# Side-chain replacements in a nanobody against a flavodoxin-like protein

The target was a flavodoxin-like domain-containing protein from Eubacteriales.

Target sequence: MKLLILYYSKTGFTRRYAQWLGEDLSCDCVPFESRSGVDLFQYDAVAFGSSLRAGKIRKLSWFRKQLPKLKGKRLAVFFTGAMGPDPQAVQKAISQNLTPQEREQVKAFYLWGGLNYDAMEGMDKWMMGVFRKMLQSKKDPTEEDKQAAKMVASSFDKTDRASLEPLENYLRG

Starting nanobody, numbered sequentially along the chain: QLQLVESGGGLVQAGGSMRLSCAASRNFVTYIVGWHRQAPGKQRELVAKIFNDRTDYADSVKGRFTISRDNTKNTVYLQMNSLKVEDTAVYYCAAATFLFIPEYWGQGTQVTVSS

Co-folded model of the target and the binder:
Amino acid sequence: MKLLILYYSKTGFTRRYAQWLGEDLSCDCVPFESRSGVDLFQYDAVAFGSSLRAGKIRKLSWFRKQLPKLKGKRLAVFFTGAMGPDPQAVQKAISQNLTPQEREQVKAFYLWGGLNYDAMEGMDKWMMGVFRKMLQSKKDPTEEDKQAAKMVASSFDKTDRASLEPLENYLRG
Amino acid sequence: QLQLVESGGGLVQAGGSMRLSCAASRNFVTYIVGWHRQAPGKQRELVAKIFNDRTDYADSVKGRFTISRDNTKNTVYLQMNSLKVEDTAVYYCAAATFLFIPEYWGQGTQVTVSS
Repeated sequence: MKLLILYYSKTGFTRRYAQWLGEDLSCDCVPFESRSGVDLFQYDAVAFGSSLRAGKIRKLSWFRKQLPKLKGKRLAVFFTGAMGPDPQAVQKAISQNLTPQEREQVKAFYLWGGLNYDAMEGMDKWMMGVFRKMLQSKKDPTEEDKQAAKMVASSFDKTDRASLEPLENYLRG
Repeated sequence: QLQLVESGGGLVQAGGSMRLSCAASRNFVTYIVGWHRQAPGKQRELVAKIFNDRTDYADSVKGRFTISRDNTKNTVYLQMNSLKVEDTAVYYCAAATFLFIPEYWGQGTQVTVSS
């Protein structure tokens, strides 16, 4: 079985999971920026990895456009975020990023990542900085605001290689 | 949970103007707020978004549409000028933070531009 891991990563958490998958499954692991160098049709299984930003899985629109041409293949999406893996929030994110028909073709997996302020660049760094300051100065914060403020107070890494096990089992068939 | 209610839609002649409002049920200053639209038979598309005082627009509406925010009223606006027939759609307001899932959506308001 020929397996491809294709991933988009800005702050490194998705890349770490993709690299662990490539090692564990002894398969091709290619960054999104090099996607023109691969032909998805040559693979029996494809996993697309990315990160969640403001409710959207980055570059997923590109992968979704490939799905009609990948019928019959084993397909997965994995996505990382700063939030712990609350099942209801994860299922809502999946339903907002993939249609019911697409979810019949592609299985989605959430993997806890983290925040890495030093690795953030450009707009993301500026927006996160503004968000953090707004939370610190907000009058009458909700419990949601207080939890967000704690989470974004400093960089952290919650990646866990063991959390790949369901995704690896799915990809092996 | 955060509720969003759009208003201000209706019928307008081409070349005209219209302002849409998105009212939130609570303070949403920390949210990225966007206007989306869906024309009949087409996919929903992002039109404009605002976070703090930074705005971004789809190419098809640049120079004609302006998104703005009044945090004292928990409301985001879309000012639509020089309207074209192709702007006819249901317009939806959506809001999300960087860290939280899910994205919150309103029920939509119809905008119809007649020639």

All structures and binding effects here were computed, not measured, and may be mistaken.

## 1. Candidate L99W

With L99W, predicted binding to the target got worse. In the starting design, L99 of the nanobody's CDR3 lay against target residues M128, F131, M151 and V152. The variant could not be placed reliably, so its contacts were unknown, but the indole may have been too bulky for this hydrophobic pocket.

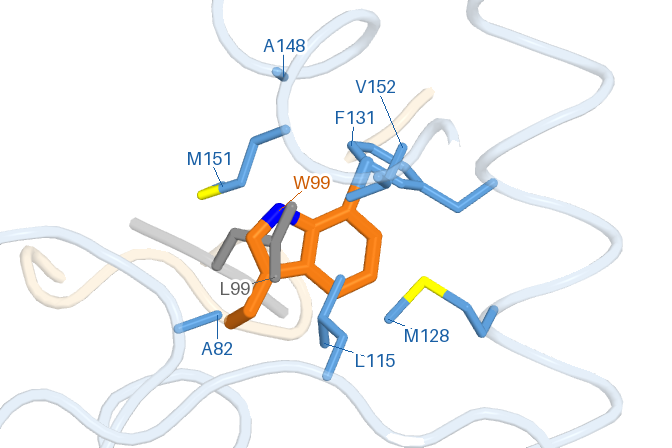
L99W near target M128, F131, M151 and V152, with the old side chain gray, the new one orange and target residues blue. These views use one predicted model apiece and draw its polar contacts as dashes; only those that persist from model to model count as bonds in the text.

## 2. Candidate L99S

Set against the best design so far, still the starting sequence, L99S was predicted to be inferior. No dependable model of the complex emerged. Serine is small and polar, and probably could not cover the nonpolar target surface that leucine had occupied.

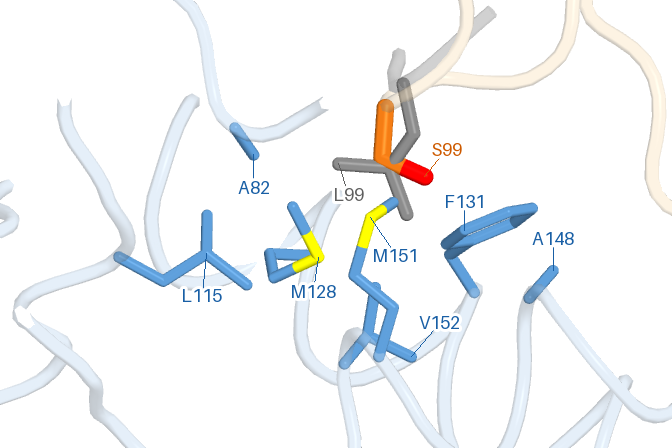
L99S beside target L115, M128, F131, M151 and V152.

## 3. Candidate E103T

When E103T was introduced, the modelled complex was about as tight as before. E103 in CDR3 had formed a salt bridge with target K56 and a backbone hydrogen bond to target Q96. Threonine kept only the latter, suggesting that the charge pair added little net stability. The replacement was not retained.

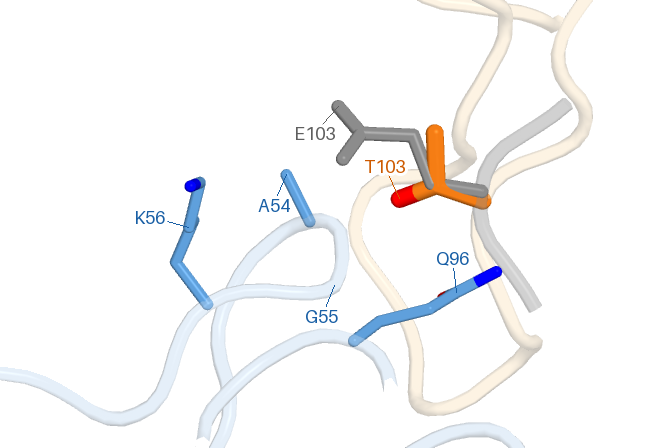
E103T with target A54, G55, K56 and Q96.

## 4. Candidate F51L

The prediction for F51L was a loss of binding. F51 in CDR2 had rested on a helical patch of the target formed by W126, M127, V130, F131 and M134. The leucine variant had no trustworthy pose. Although hydrophobic, leucine may have lacked the breadth to span this patch.

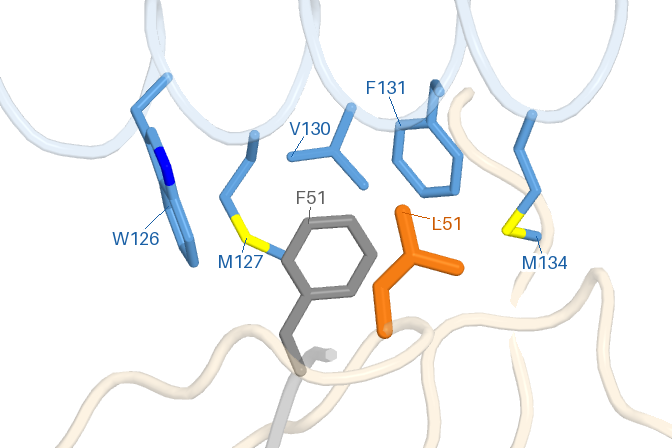
F51L facing target W126, M127, V130, F131 and M134.

## 5. Candidate F51H

For F51H, computed affinity was lower than that of the best design so far. Its placement on the target was also uncertain. Histidine preserved a flat ring, but a smaller and more polar one. Together with the leucine result, this suggested that the site favored both the size and the nonpolar face of phenylalanine.

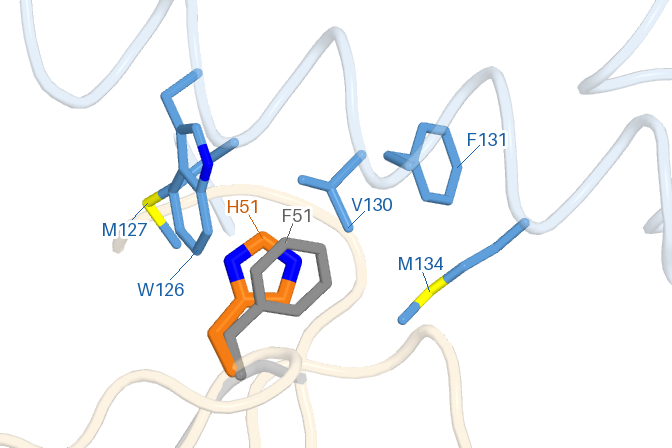
F51H laid onto the earlier design's pose, with target W126, M127, V130, F131 and M134.

## 6. Candidate L99D

In the case of L99D, modelled binding worsened. No reliable arrangement was found to show what became of leucine's hydrophobic contacts. Burying a carboxylate among the target's methionine, phenylalanine and valine side chains would probably have cost hydration without supplying a compensating charge.

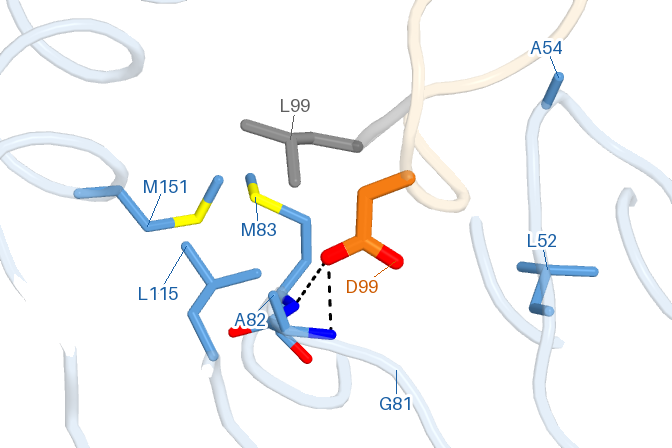
L99D amid target L52, A82, M83, L115 and M151.

## 7. Candidate E103Q

Compared with the best design so far, E103Q was essentially indistinguishable in predicted binding. Glutamine gave up the salt bridge to target K56, but hydrogen-bonded to the backbone of target A54, touched target G55 and kept the backbone bond to target Q96. Nanobody F100 lost contact with target A148. These changes may have balanced, and glutamate stayed.

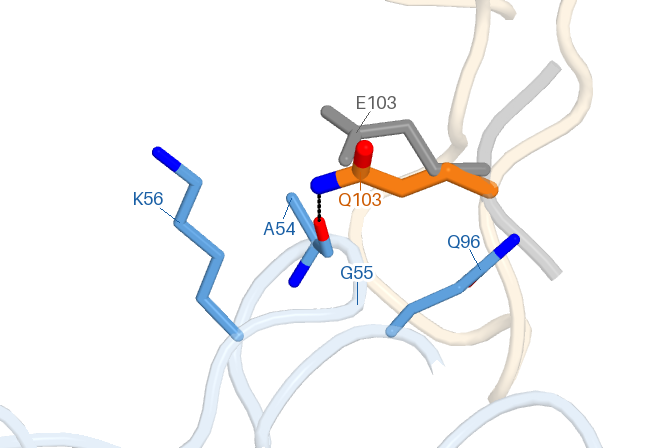
E103Q alongside target A54, G55, K56 and Q96.

## 8. Candidate F98G

Introducing F98G made the predicted complex weaker. The ring of F98 in CDR3 had leaned on target M127 and M128, and the variant yielded no convincing pose. Glycine removes the side chain and frees the backbone, so lost packing, a looser loop or both could have been responsible.

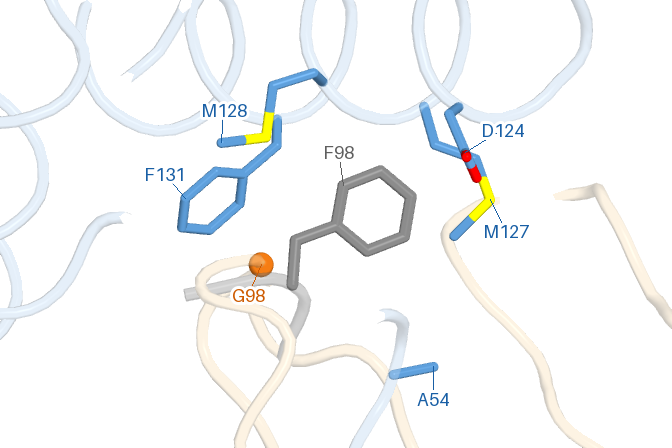
F98G near target D124, M127, M128 and F131.

## 9. Candidate A96P

The computed verdict on A96P was a loss of binding. A96 in CDR3 had sat against A54 in a target loop. The new contacts could not be established, but proline restricts the backbone and removes an amide hydrogen, which may have distorted the base of CDR3.

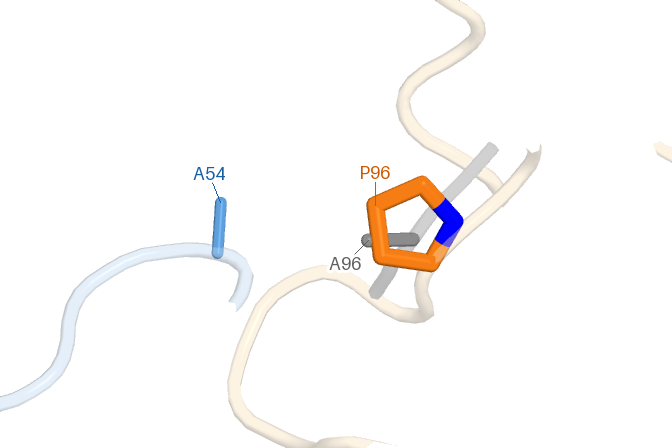
A96P next to target A54.

## 10. Candidate N27Y

N27Y had lower predicted affinity than the best design so far. N27 in CDR1 had only grazed target K138, and the tyrosine variant could not be positioned with confidence. So slight an original contact did not explain the decline.

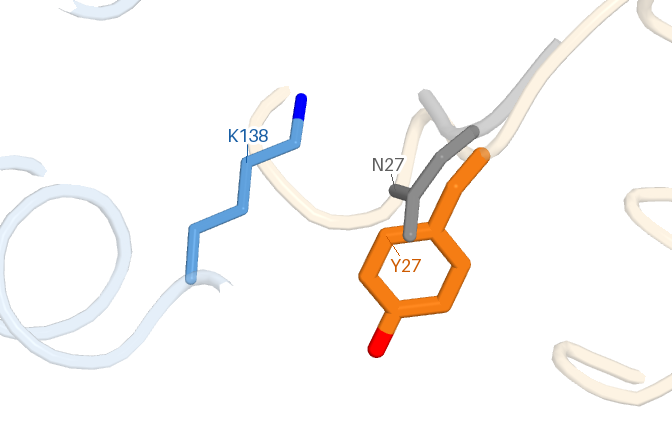
N27Y beside target K138.

## 11. Candidate F100S

With F100S, predicted binding got far better. F100 in CDR3 had lain against target E144 and A148, whereas S100 made a backbone-to-backbone hydrogen bond with target G55. Nanobody L99 gained contact with target M83, while nanobody I101 lost contact with target A93.

Because the new bond involved main-chain atoms, the benefit probably came less from the serine hydroxyl than from removing a bulky ring and letting CDR3 settle against the target loop. F100S was carried forward.

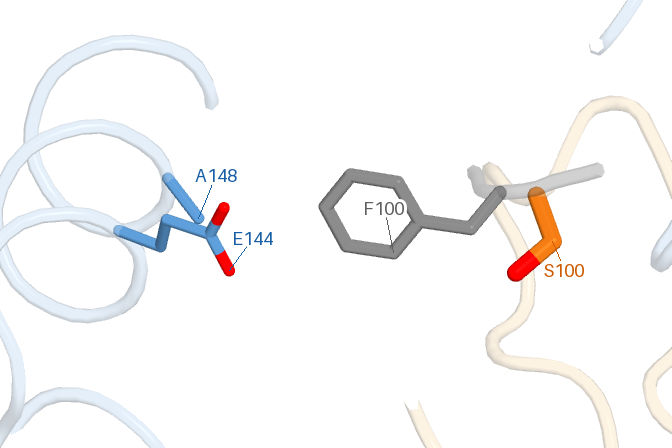
F100S with target E144 and A148.

## 12. Candidate V29D

Set against the design carrying F100S, V29D was predicted to be superior. V29 in CDR1 had packed against target M134, which aspartate only brushed. Elsewhere, nanobody N27 and Y31 gained hydrogen bonds to target K138 and E144, respectively, and nanobody R26 no longer lay close to the like charge of K138. Nanobody F98 gained contact with target F131, losing its contact with target R53 and its backbone bond to target A54.

The gain plausibly came from a better polar fit across CDR1, since aspartate itself contributed little direct contact. V29D was kept.

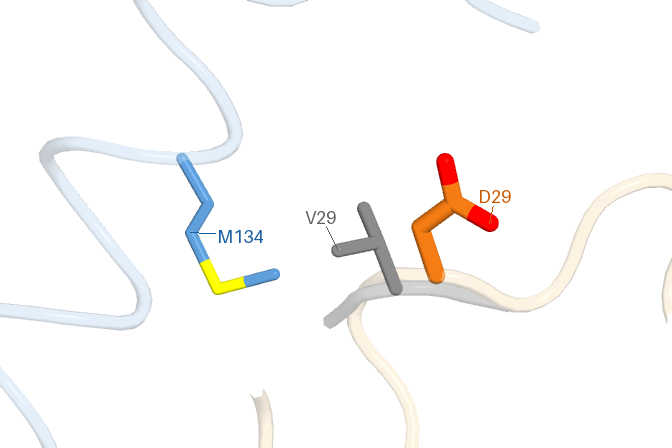
V29D near target M134.

## 13. Candidate P102A

When P102A was added to F100S+V29D, the modelled complex became tighter. P102 in CDR3 had by then contacted A89, K92 and A93 on a target helix, and alanine kept only K92 and A93. The contacts alone did not account for the gain, although releasing proline's backbone constraint may have eased the loop's fit. P102A joined the best design so far.

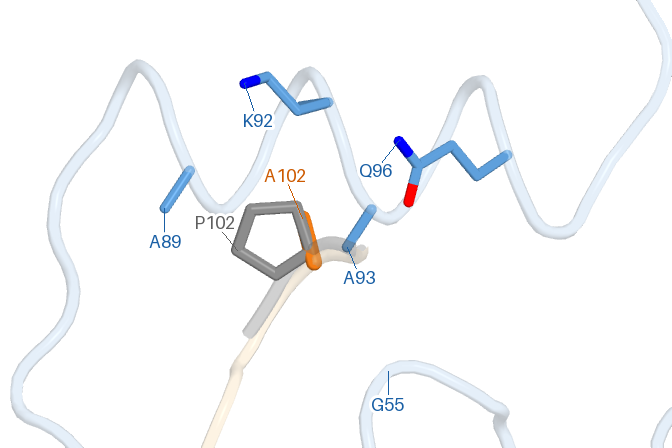
P102A beside target A89, K92, A93 and Q96.

## 14. Candidate E103Q

The prediction for E103Q, now made in F100S+V29D+P102A, was no appreciable change in binding. Glutamine traded the salt bridge with target K56 for simple packing, bonded to the backbone of target A54 and preserved the backbone bond to target Q96. Nanobody N27 gained packing against target K138. The charge again seemed dispensable, but the replacement was not adopted.

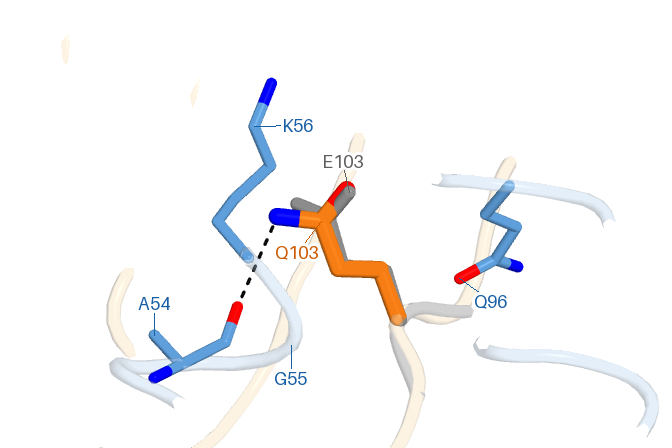
E103Q among target A54, G55, K56 and Q96.

## 15. Candidate I101L

For I101L, computed affinity was similar to that of the best design so far. I101 in CDR3 had nestled among target L52, M83, A89, V90 and Y110, and leucine reached all but V90. Nanobody L99 and A102 lost contact with target L115 and A93, respectively, while nanobody N27 gained packing against target K138. The site appeared to accept either isomer, and isoleucine remained.

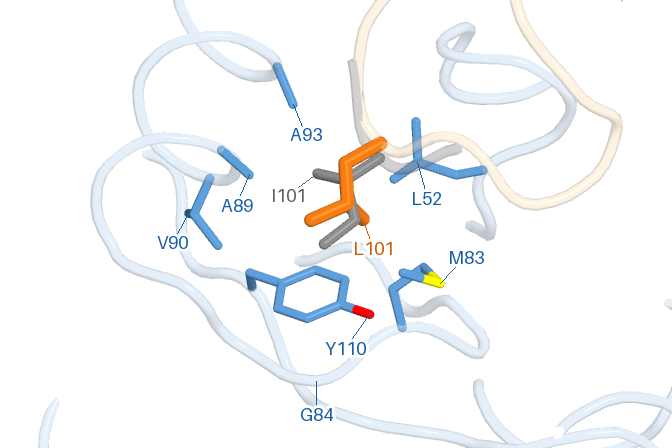
I101L amid target L52, M83, A89, V90 and Y110.

## 16. Candidate T30I

As for T30I, predicted binding stayed about where it was. Both side chains at this CDR1 position touched target F131, M134 and L135, although nanobody L99 lost contact with target L115 in the variant. The more hydrophobic residue reached no new partners, which may explain the lack of benefit. Threonine was retained.

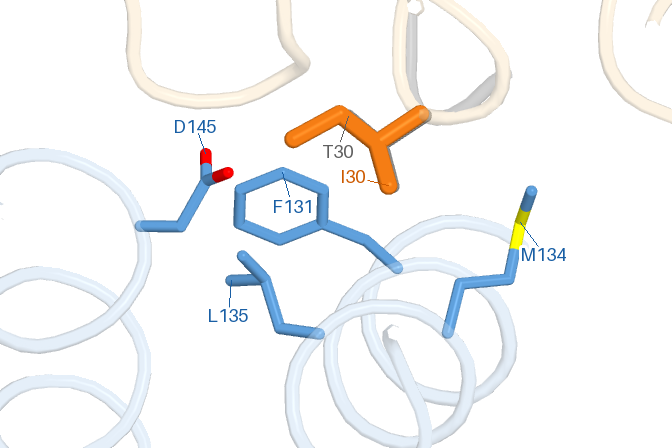
T30I facing target F131, M134 and L135.

## 17. Candidate R54Y

Beside the best design so far, R54Y was practically indistinguishable in modelled binding. R54 in CDR2 had lain along target M123 and W126, whereas tyrosine touched only W126. Nanobody E103 gained a backbone hydrogen bond to target K92. Arginine had formed no salt bridge to the target, so its charge was perhaps easy to spare. The candidate was not taken further.

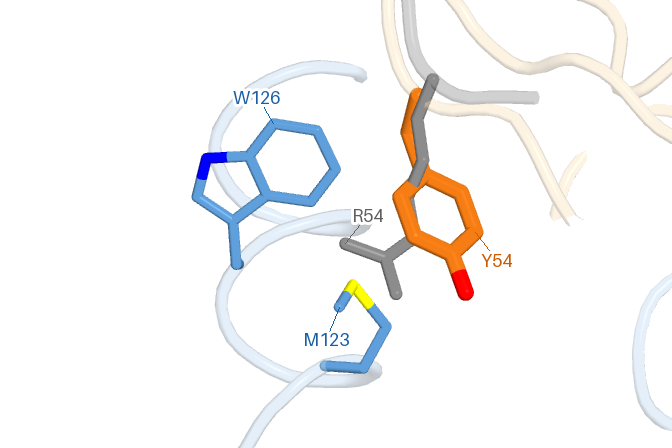
R54Y next to target M123 and W126.

## 18. Candidate I101W

Introducing I101W left the predicted strength of the complex about the same. Tryptophan kept all of isoleucine's partners and added target A93, while nanobody A102 reached target Q96. However, nanobody F51, F98 and L99 lost contact with target W126, D124 and L115, respectively. The larger ring seemed to gain local packing at the expense of fit elsewhere, and it was not kept.

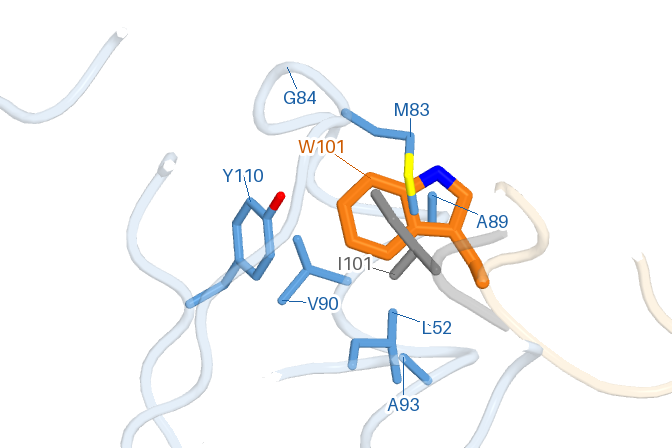
I101W among target L52, M83, A89, V90, A93 and Y110.

## The final design and the target's preferences

The best design overall was F100S+V29D+P102A. It was predicted to bind far better than the starting nanobody, and its interface was modelled with confidence.

Final sequence: QLQLVESGGGLVQAGGSMRLSCAASRNFDTYIVGWHRQAPGKQRELVAKIFNDRTDYADSVKGRFTISRDNTKNTVYLQMNSLKVEDTAVYYCAAATFLSIAEYWGQGTQVTVSS

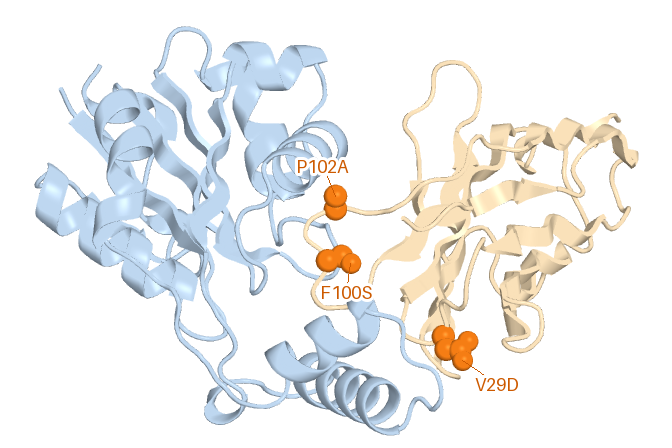
The final complex, with the target pale blue, the nanobody pale orange and the side chains of F100S+V29D+P102A as orange spheres.

The predictions favored a hydrophobic core in which nanobody F51 and F98 covered the target helix around M127, while nanobody L99 reached target M83, L115, F131 and V152. Phenylalanine at 51 and 98 and a medium-sized aliphatic residue at 99 outranked every alternative tried there, all in the starting design. Nanobody position 101 filled a more tolerant hydrophobic site, accepting isoleucine, leucine or tryptophan.

Around this core, the predictions favored small residues in CDR3: serine at 100, with its backbone bonded to target G55, and alanine at 102. In CDR1 they favored aspartate at 29, accompanied by hydrogen bonds from nanobody N27 and Y31 to target K138 and E144. The replacements tried at nanobody positions 30, 54 and 103 made little difference.

By the same predictions, the choices to avoid in the nanobody were oversized, polar or charged residues at 99, leucine or histidine at 51, glycine at 98, tyrosine at 27, phenylalanine at 100, and proline at 96 or 102.